# Side-chain swaps in an antibody Fv against a cyclic nucleotide-binding domain-containing protein

The target, a cyclic nucleotide-binding domain-containing protein from Enterobacteriaceae (possibly one domain of it): MFTRKLTITTEWIKLSDVPDRVFIAFRGVIEICESSSVPDDKTPLLRLENEMAIITVDALSWVRVPAESRGNITVYIL

The starting antibody Fv: VH: QVQLVQSGAEVKKPGASVKVSCKASGYTFTNHGINWVRQAPGQGLEWMGEILPLVDFTFYDEKFQGRVTMTRDTSISTAYMELSRLRSDDTAVYYCARFTFQGPNRRSYWGQGTTVTVSS VL: DIQMTQSPSFLSASVGDRVTITCRASQSDDYGFAWYQQKPEKAPKRLIYKVSNLLSGVPSRFSGSGSGTEFTLTISSLQPEDFATYYCQQKYWDLQTFGQGTKLEIK

This is the structural model for those sequences.
């Protein structure tokens, strides 16, 4: 498996279809939550800010840049 | 104490290539990007690009696309910048730098600079 | 594509003066905006990040302000050690750009 890159925006997106955890690397500010459906304004989220960090995601994980963000960021699926 | 130490001065002829190294210490090398910035004599700072050592990804300024290659060796915490098809206007001091745009401590760290002279 | 226009290119001032340096950016992004000082034959040193935040050890006579596409660096009372060249920097997405520089000289 090769490292893939993906651009994320202010729209919620899923990064994995599998139930097992997958590692992703990111730089910047992201918001992440776990939900069975598209998150809404009531869905709890976590905001992460790092220069370079690795986190795990699975089939329930949704990621976006914050709604006030003026730019997209790249994530790297390891 | 974060430190970036660069390779020594180079003299090159037009058409040649140069490869400058930047050895990092005092931090986890894969936690930050390494930027390359040059400065021609009497001129301003010019950003050339950045490598992300963790994922081996690079971003180049359009001016250098096609002539510059940035690489790294994580086993020795070292980044490299290679510039090909050198011209006299590539004469400059070349810096590596760690810029921080996230978190509470956003100090920049710079190498000592590497003078590259291109003369016919 | 990021464009940065820094003015003035050259500034002559006396110790004790208040000076202002301006950068205009083609993109409106405060998050990745910084100011640098460079003395002759030295690497640059970051003074200010995120428009207005002073790094530790930077004298309080330095301040940054601005939003949108226009940003300023102000030195409220110029000291002998402040004569240097100043650069703005913007990071927008994965690209970065420096302003052309402002050389500040003693009158």
């Amino acid at each position: 498996m090769f490292t893939r890159k993906l651009t994320i925006t202010t729209e919620w997106i899923k990064l994995s279809d599998v139930p097992d955890r997958v590692f992703i690397a990111f730089r910047g500010v992201i918001e992440i939550c776990e939900s069975s459906s598209v998150p809404d304004d009531k869905t709890p989220l976590l905001r992460l800010e790092n220069e370079m960090a690795i986190i795990t995601v699975d089939a329930l994980s949704w990621v976006r840049v914050p709604a006030e963000s003026r730019g997209n960021i790249t994530v790297y699926i390891l | 104490q974060v430190q970036l130490v660069q390779s020594g001065a180079e003299v090159k002829k037009p058409g040649a290539s140069v490869k400058v190294s930047c050895k990092a210490s005092g931090y986890t090398f894969t936690n930050h990007g390494i930027n390359w910035v040059r400065q021609a004599p009497g001129q301003g700072l010019e950003w050339m690009g950045e490598i992300l050592p963790l994922v081996d990804f690079t971003f180049y300024d359009e001016k250098f696309q096609g002539r510059v290659t940035m690489t790294r060796d994580t086993s020795i915490s070292t980044a490299y910048m290679e510039l090909s098809r050198l011209r006299s206007d590539d004469t400059a001091v070349y810096y590596c730098a760690r810029f921080t745009f996230q978190g509470p401590n956003r100090r920049s760290y710079w190498g000592q600079g590497t003078t590259v002279t291109v003369s016919s | 594509d990021i464009q940065m226009t820094q003015s003035p290119s050259f500034l002559s001032a006396s110790v004790g003066d208040r000076v202002t340096i301006t950068c205009r950016a083609s993109q409106s992004d405060d998050y990745g905006f910084a100011w640098y000082q460079q003395k002759p034959e030295k690497a640059p040193k970051r003074l200010i990040y995120k428009v207005s935040n002073l790094l530790s050890g930077v004298p309080s006579r330095f301040s940054g302000s601005g939003s949108g596409t226009e940003f300023t660096l102000t030195i409220s009372s110029l000291q002998p050690e402040d004569f240097a060249t100043y650069y703005c920097q913007q990071k927008y997405w994965d690209l970065q750009t420096f302003g052309q520089g402002t050389k500040l000289e003693i009158k």

All structures and outcomes here came from computer predictions, not measurements. Numbering is sequential along each chain, and antibody residues are marked heavy-chain or light-chain.

At the starting site, target R27 formed salt bridges with heavy-chain E50 and light-chain D94. CDR-H2 laid hydrophobic side chains against target M52, I54 and Y76, while CDR-H3 followed target E49 to E51. The light chain also reached target V29 and N72. Each round was compared with the baseline, the best design up to that point.

## Round 1: heavy-chain L52Y

Heavy-chain L52, in CDR-H2, rested against target R27 and Y76. With tyrosine there, the design was predicted to bind far worse, and the baseline stood. No reliable binding arrangement emerged, possibly because the ring was too bulky for the space.

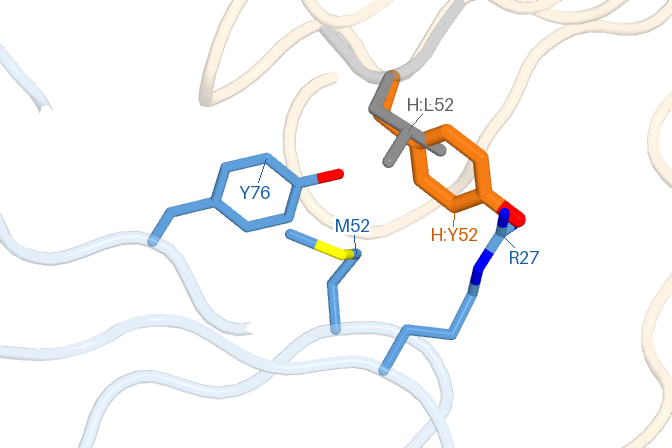
Heavy-chain L52Y overlaid on the earlier design's pose, with the old side chain gray, the new one orange, and target R27, M52 and Y76 blue. Only one of the repeated predictions is pictured each time, with dashes for its possible hydrogen bonds; the text follows the consensus of the predictions, so the two can differ.

## Round 2: heavy-chain L52R

Arginine next replaced the same leucine beside target R27 and Y76. It underperformed badly in silico and was dropped. The complex could not be modelled with confidence, but a long, positive side chain would plausibly be unwelcome next to the target's arginine.

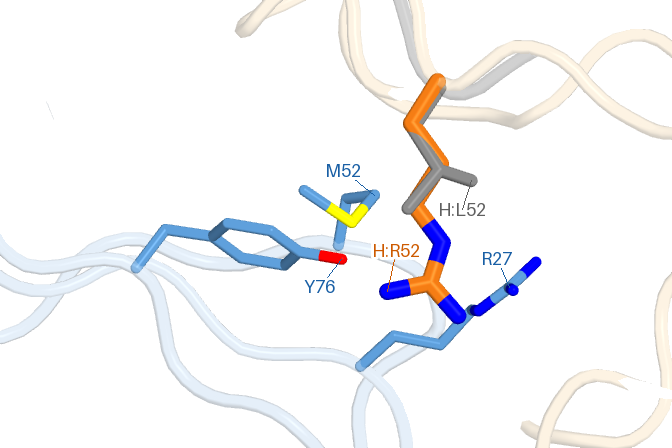
Heavy-chain L52R overlaid on the earlier design's pose, with target R27, M52 and Y76.

## Round 3: heavy-chain V55F

Heavy-chain V55, a CDR-H2 residue touching target Y76, became phenylalanine. The swap was predicted to be deleterious, so valine stayed. The antibody's placement became uncertain, perhaps because the larger side chain crowded the tyrosine.

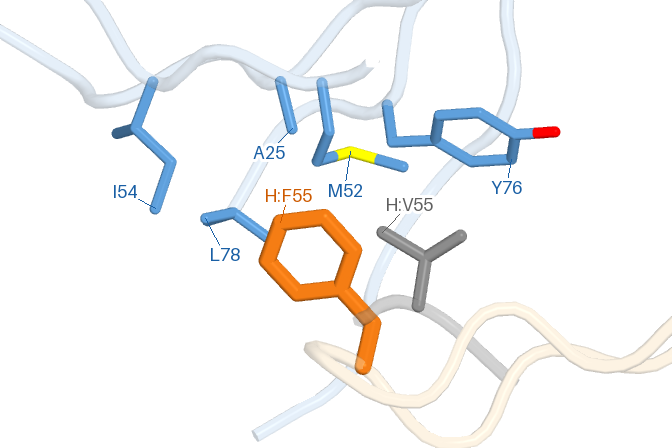
Heavy-chain V55F with target A25, M52, I54, Y76 and L78.

## Round 4: heavy-chain V55I

Isoleucine added just one carbon to that same valine against target Y76. This variant was also predicted to bind worse and was set aside. It gave no trustworthy pose either, and together the two swaps suggested little room for growth here.

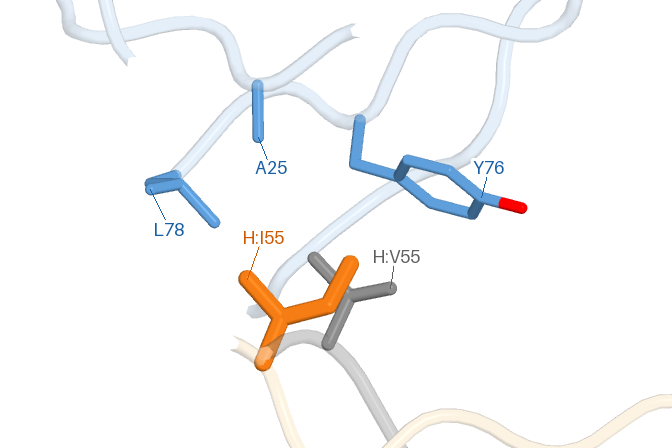
Heavy-chain V55I with target A25, Y76 and L78.

## Round 5: light-chain Y92F

Light-chain Y92, in CDR-L3, only grazed target R70, and phenylalanine removed its hydroxyl. The swap was predicted to be neutral and was not kept. The new ring made no consistent target contact, although heavy-chain T100 now met target E51. The hydroxyl apparently contributed little in this baseline.

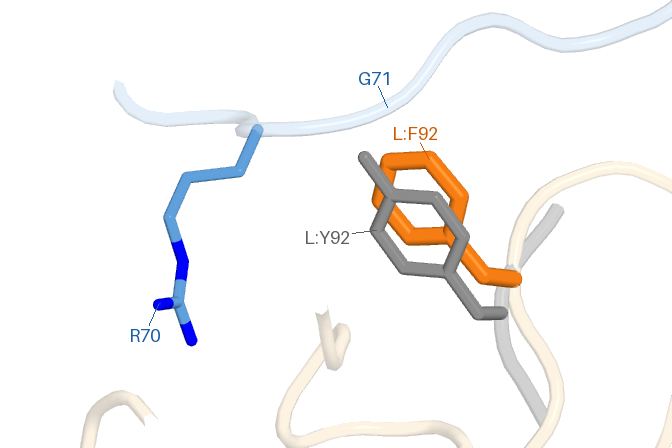
Light-chain Y92F with target R70 and G71.

## Round 6: heavy-chain N31D

In CDR-H1, heavy-chain N31 brushed target E51 and M52. Swapping it for aspartate was predicted to be strongly deleterious, and asparagine remained. No dependable pose was available to inspect. Because the two side chains are similar in shape, repulsion between the added negative charge and target E51 was a likely cause.

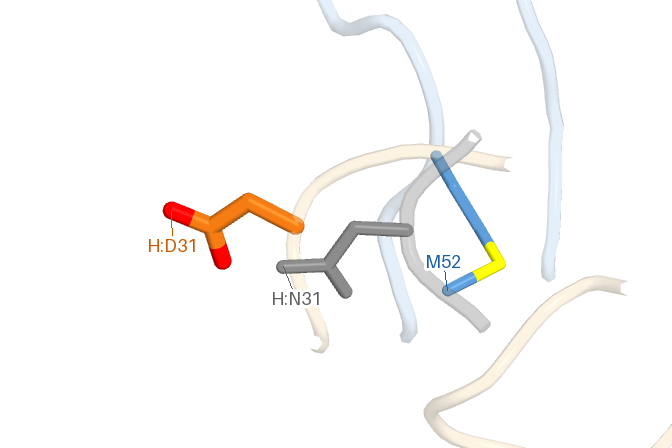
Heavy-chain N31D with target M52.

## Round 7: heavy-chain Q102F

Heavy-chain Q102, in CDR-H3, lay against target G28, E49, N50 and E51, with a backbone hydrogen bond to E51. The phenylalanine variant outperformed the baseline in silico and took its place.

The ring contacted target R27, G28, V29, E49 and N50, and the backbone bond survived. Elsewhere, heavy-chain T100 met target E51, light-chain Y31 settled against target E49, and light-chain Y92 hydrogen-bonded to the backbone of target R70. Glycine leaves the main chain exposed, so a flat ring may have covered the surface around target G28 better than flexible glutamine did.

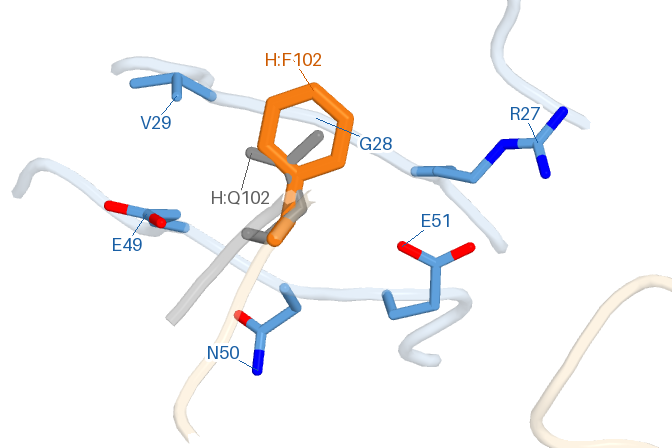
Heavy-chain Q102F with target R27, G28, V29, E49, N50 and E51.

## Round 8: heavy-chain F102L

Leucine replaced the new heavy-chain F102, which spanned target R27 to V29, E49 and N50. The result was predicted to bind worse, so phenylalanine was retained.

Leucine kept the backbone bond but lay against only target G28 and E49. Light-chain Y31 lost its hold on target E49, and light-chain Y92 lost its bond to target R70. Hydrophobicity alone seemed insufficient without the breadth of the ring.

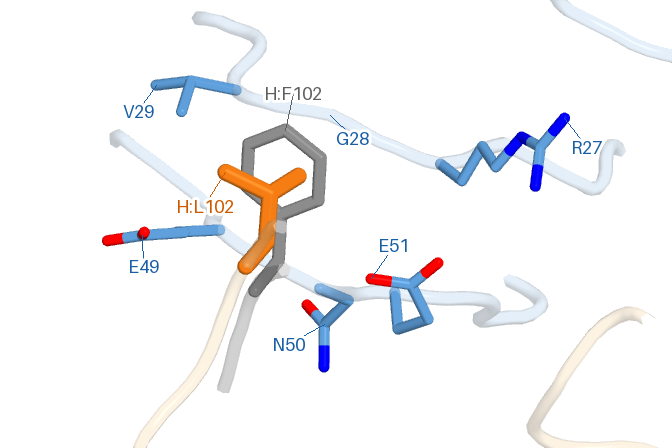
Heavy-chain F102L with target R27, G28, V29, E49, N50 and E51.

## Round 9: heavy-chain L52I

Heavy-chain L52, now sitting against target M52 and Y76, was changed to its isomer isoleucine. The two performed about equally in silico, and leucine stayed. Isoleucine only skimmed target R27, M52 and Y76, suggesting that similar size and nonpolar character mattered more than the exact fit.

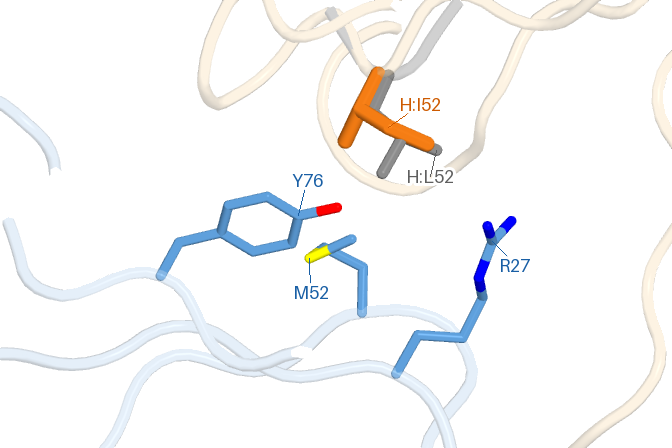
Heavy-chain L52I with target R27, M52 and Y76.

## Round 10: heavy-chain T30F

Heavy-chain T30, in CDR-H1, made only glancing contact with target M52. Phenylalanine there was predicted to be neutral, leaving the baseline unchanged. The ring touched that methionine just as lightly, and light-chain Y92 lost contact with target G71. The position was probably too peripheral for extra bulk to help.

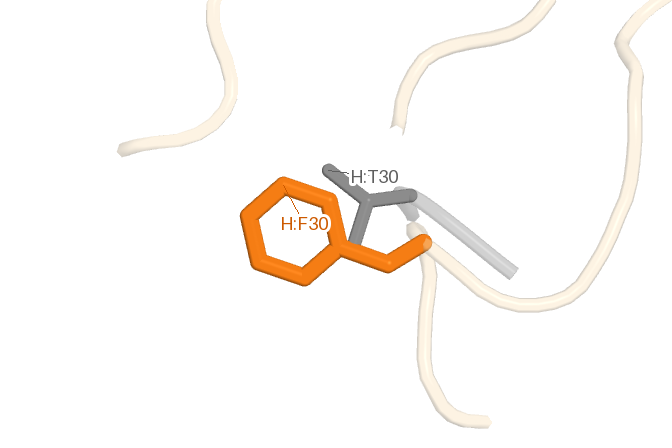
Heavy-chain T30F, with no target residue near enough to be drawn.

## Round 11: light-chain W93Y

Light-chain W93, in CDR-L3, leaned on target G71 and N72 and hydrogen-bonded to the N72 backbone. A tyrosine variant was predicted to bind about as well and was not adopted. It preserved those contacts and added a hydrogen bond to target N72, but light-chain Y92 lost its bond to target R70 and its contact with G71. These changes may have cancelled out.

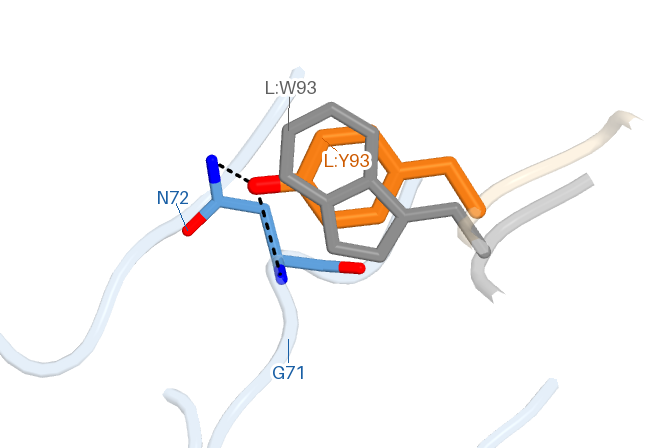
Light-chain W93Y with target G71 and N72.

## Round 12: heavy-chain L52A

Heavy-chain L52, still against target M52 and Y76, was trimmed to alanine. This variant underperformed in silico and was discarded. Alanine hardly reached target M52. Light-chain Y92 and W93 also lost contact with target G71, and the hydrogen bond to target R70 disappeared. Leucine's bulk may therefore have helped seat the wider interface.

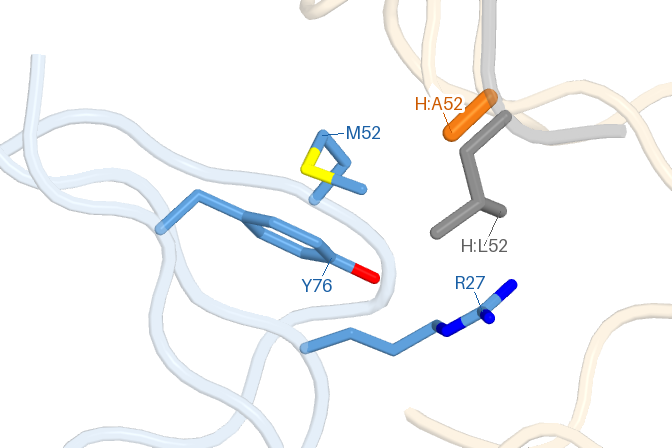
Heavy-chain L52A with target R27, M52 and Y76.

## Round 13: light-chain W93N

Small, polar asparagine replaced light-chain W93 at target G71 and N72. Predicted to be beneficial, the swap joined heavy-chain Q102F in the baseline.

Asparagine gave up the ring's packing and kept only the hydrogen bond to the backbone of target N72. The contacts did not explain the gain, though they suggested that a hydrogen-bonding group was enough at this loop.

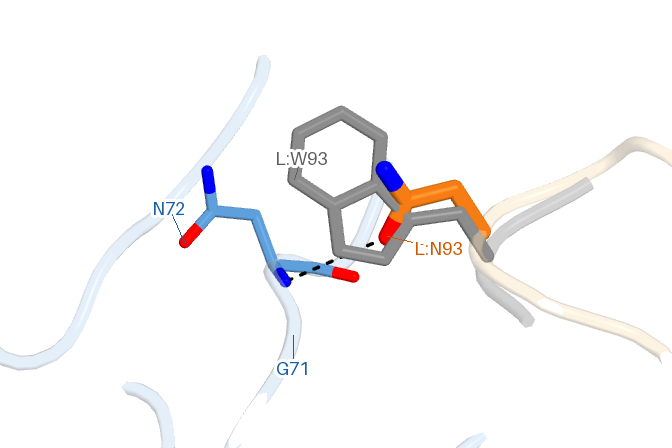
Light-chain W93N with target G71 and N72.

## Round 14: heavy-chain F57V

Heavy-chain F57, in CDR-H2, lay across target T3, K5 and Y76. With valine in its place, the design was predicted to bind better and became the baseline.

Valine held on to target Y76 and traded T3 and K5 for F2, while light-chain D94 lost a hydrogen bond to target T74. A compact hydrophobic side chain may have fitted these aromatic neighbours better than the ring had fitted its more polar ones.

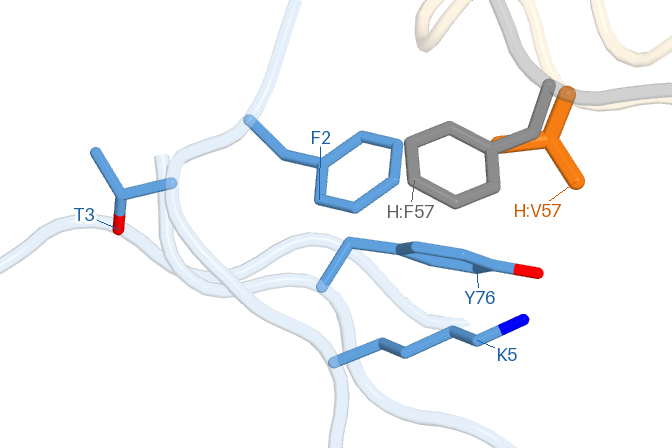
Heavy-chain F57V with target F2, T3, K5 and Y76.

## Round 15: heavy-chain L52E

Glutamate replaced heavy-chain L52, which in this baseline touched target R27, M52 and Y76. The variant was predicted to bind far worse and was rejected. Glutamate stayed against target R27 and M52 and even formed a salt bridge with the arginine, but it lost Y76. Burying a charge at this partly hydrophobic spot probably cost more than the bridge returned.

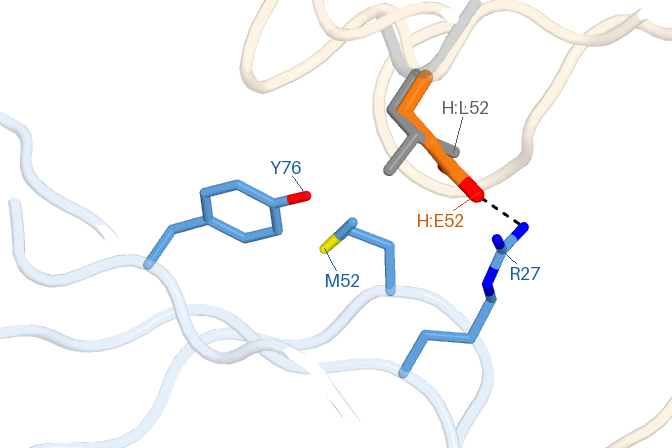
Heavy-chain L52E with target R27, M52 and Y76.

## Round 16: heavy-chain E50Y

Heavy-chain E50, the CDR-H2 salt-bridge partner of target R27, became tyrosine. In silico it underperformed by a wide margin, so glutamate stayed. Tyrosine scarcely met target R27, and light-chain D94 lost its own bridge to that residue. The glutamate may have both offset the arginine's charge and positioned it for the light chain.

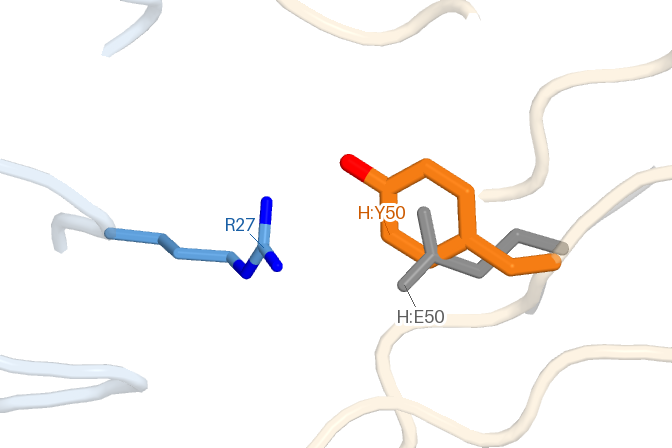
Heavy-chain E50Y with target R27.

## The resulting design

The best design carried heavy-chain F57V, heavy-chain Q102F and light-chain W93N. It was predicted to bind far better than the start, with a confidently modelled interface.

Its sequence: VH: QVQLVQSGAEVKKPGASVKVSCKASGYTFTNHGINWVRQAPGQGLEWMGEILPLVDVTFYDEKFQGRVTMTRDTSISTAYMELSRLRSDDTAVYYCARFTFFGPNRRSYWGQGTTVTVSS VL: DIQMTQSPSFLSASVGDRVTITCRASQSDDYGFAWYQQKPEKAPKRLIYKVSNLLSGVPSRFSGSGSGTEFTLTISSLQPEDFATYYCQQKYNDLQTFGQGTKLEIK

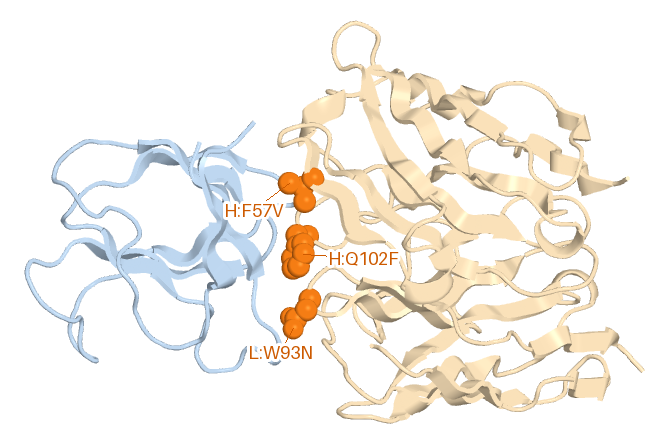
The whole final complex, with the target pale blue, the antibody pale orange and the side chains that differ from the start as orange spheres.

## What this target wants from a binder

The predictions favored acidic partners for target R27 at heavy-chain 50 and, judging from contacts alone, light-chain 94. Around target F2, M52 and Y76, they favored modest aliphatic side chains: leucine or isoleucine at heavy-chain 52, and valine at heavy-chain 55 and 57.

They also favored a broad aromatic ring at heavy-chain 102, over target G28 and V29, and a small hydrogen-bonding residue at light-chain 93, facing target N72. Heavy-chain R106 and light-chain Y31 engaged target E49, and heavy-chain L54 covered target M52 and I54, but none of these was varied.

The predictions argued against charge, a bulky ring or a much smaller residue at heavy-chain 52, and against enlarging heavy-chain 55. They likewise disfavored a negative charge at heavy-chain 31, near target E51, and giving up the salt bridge at heavy-chain 50.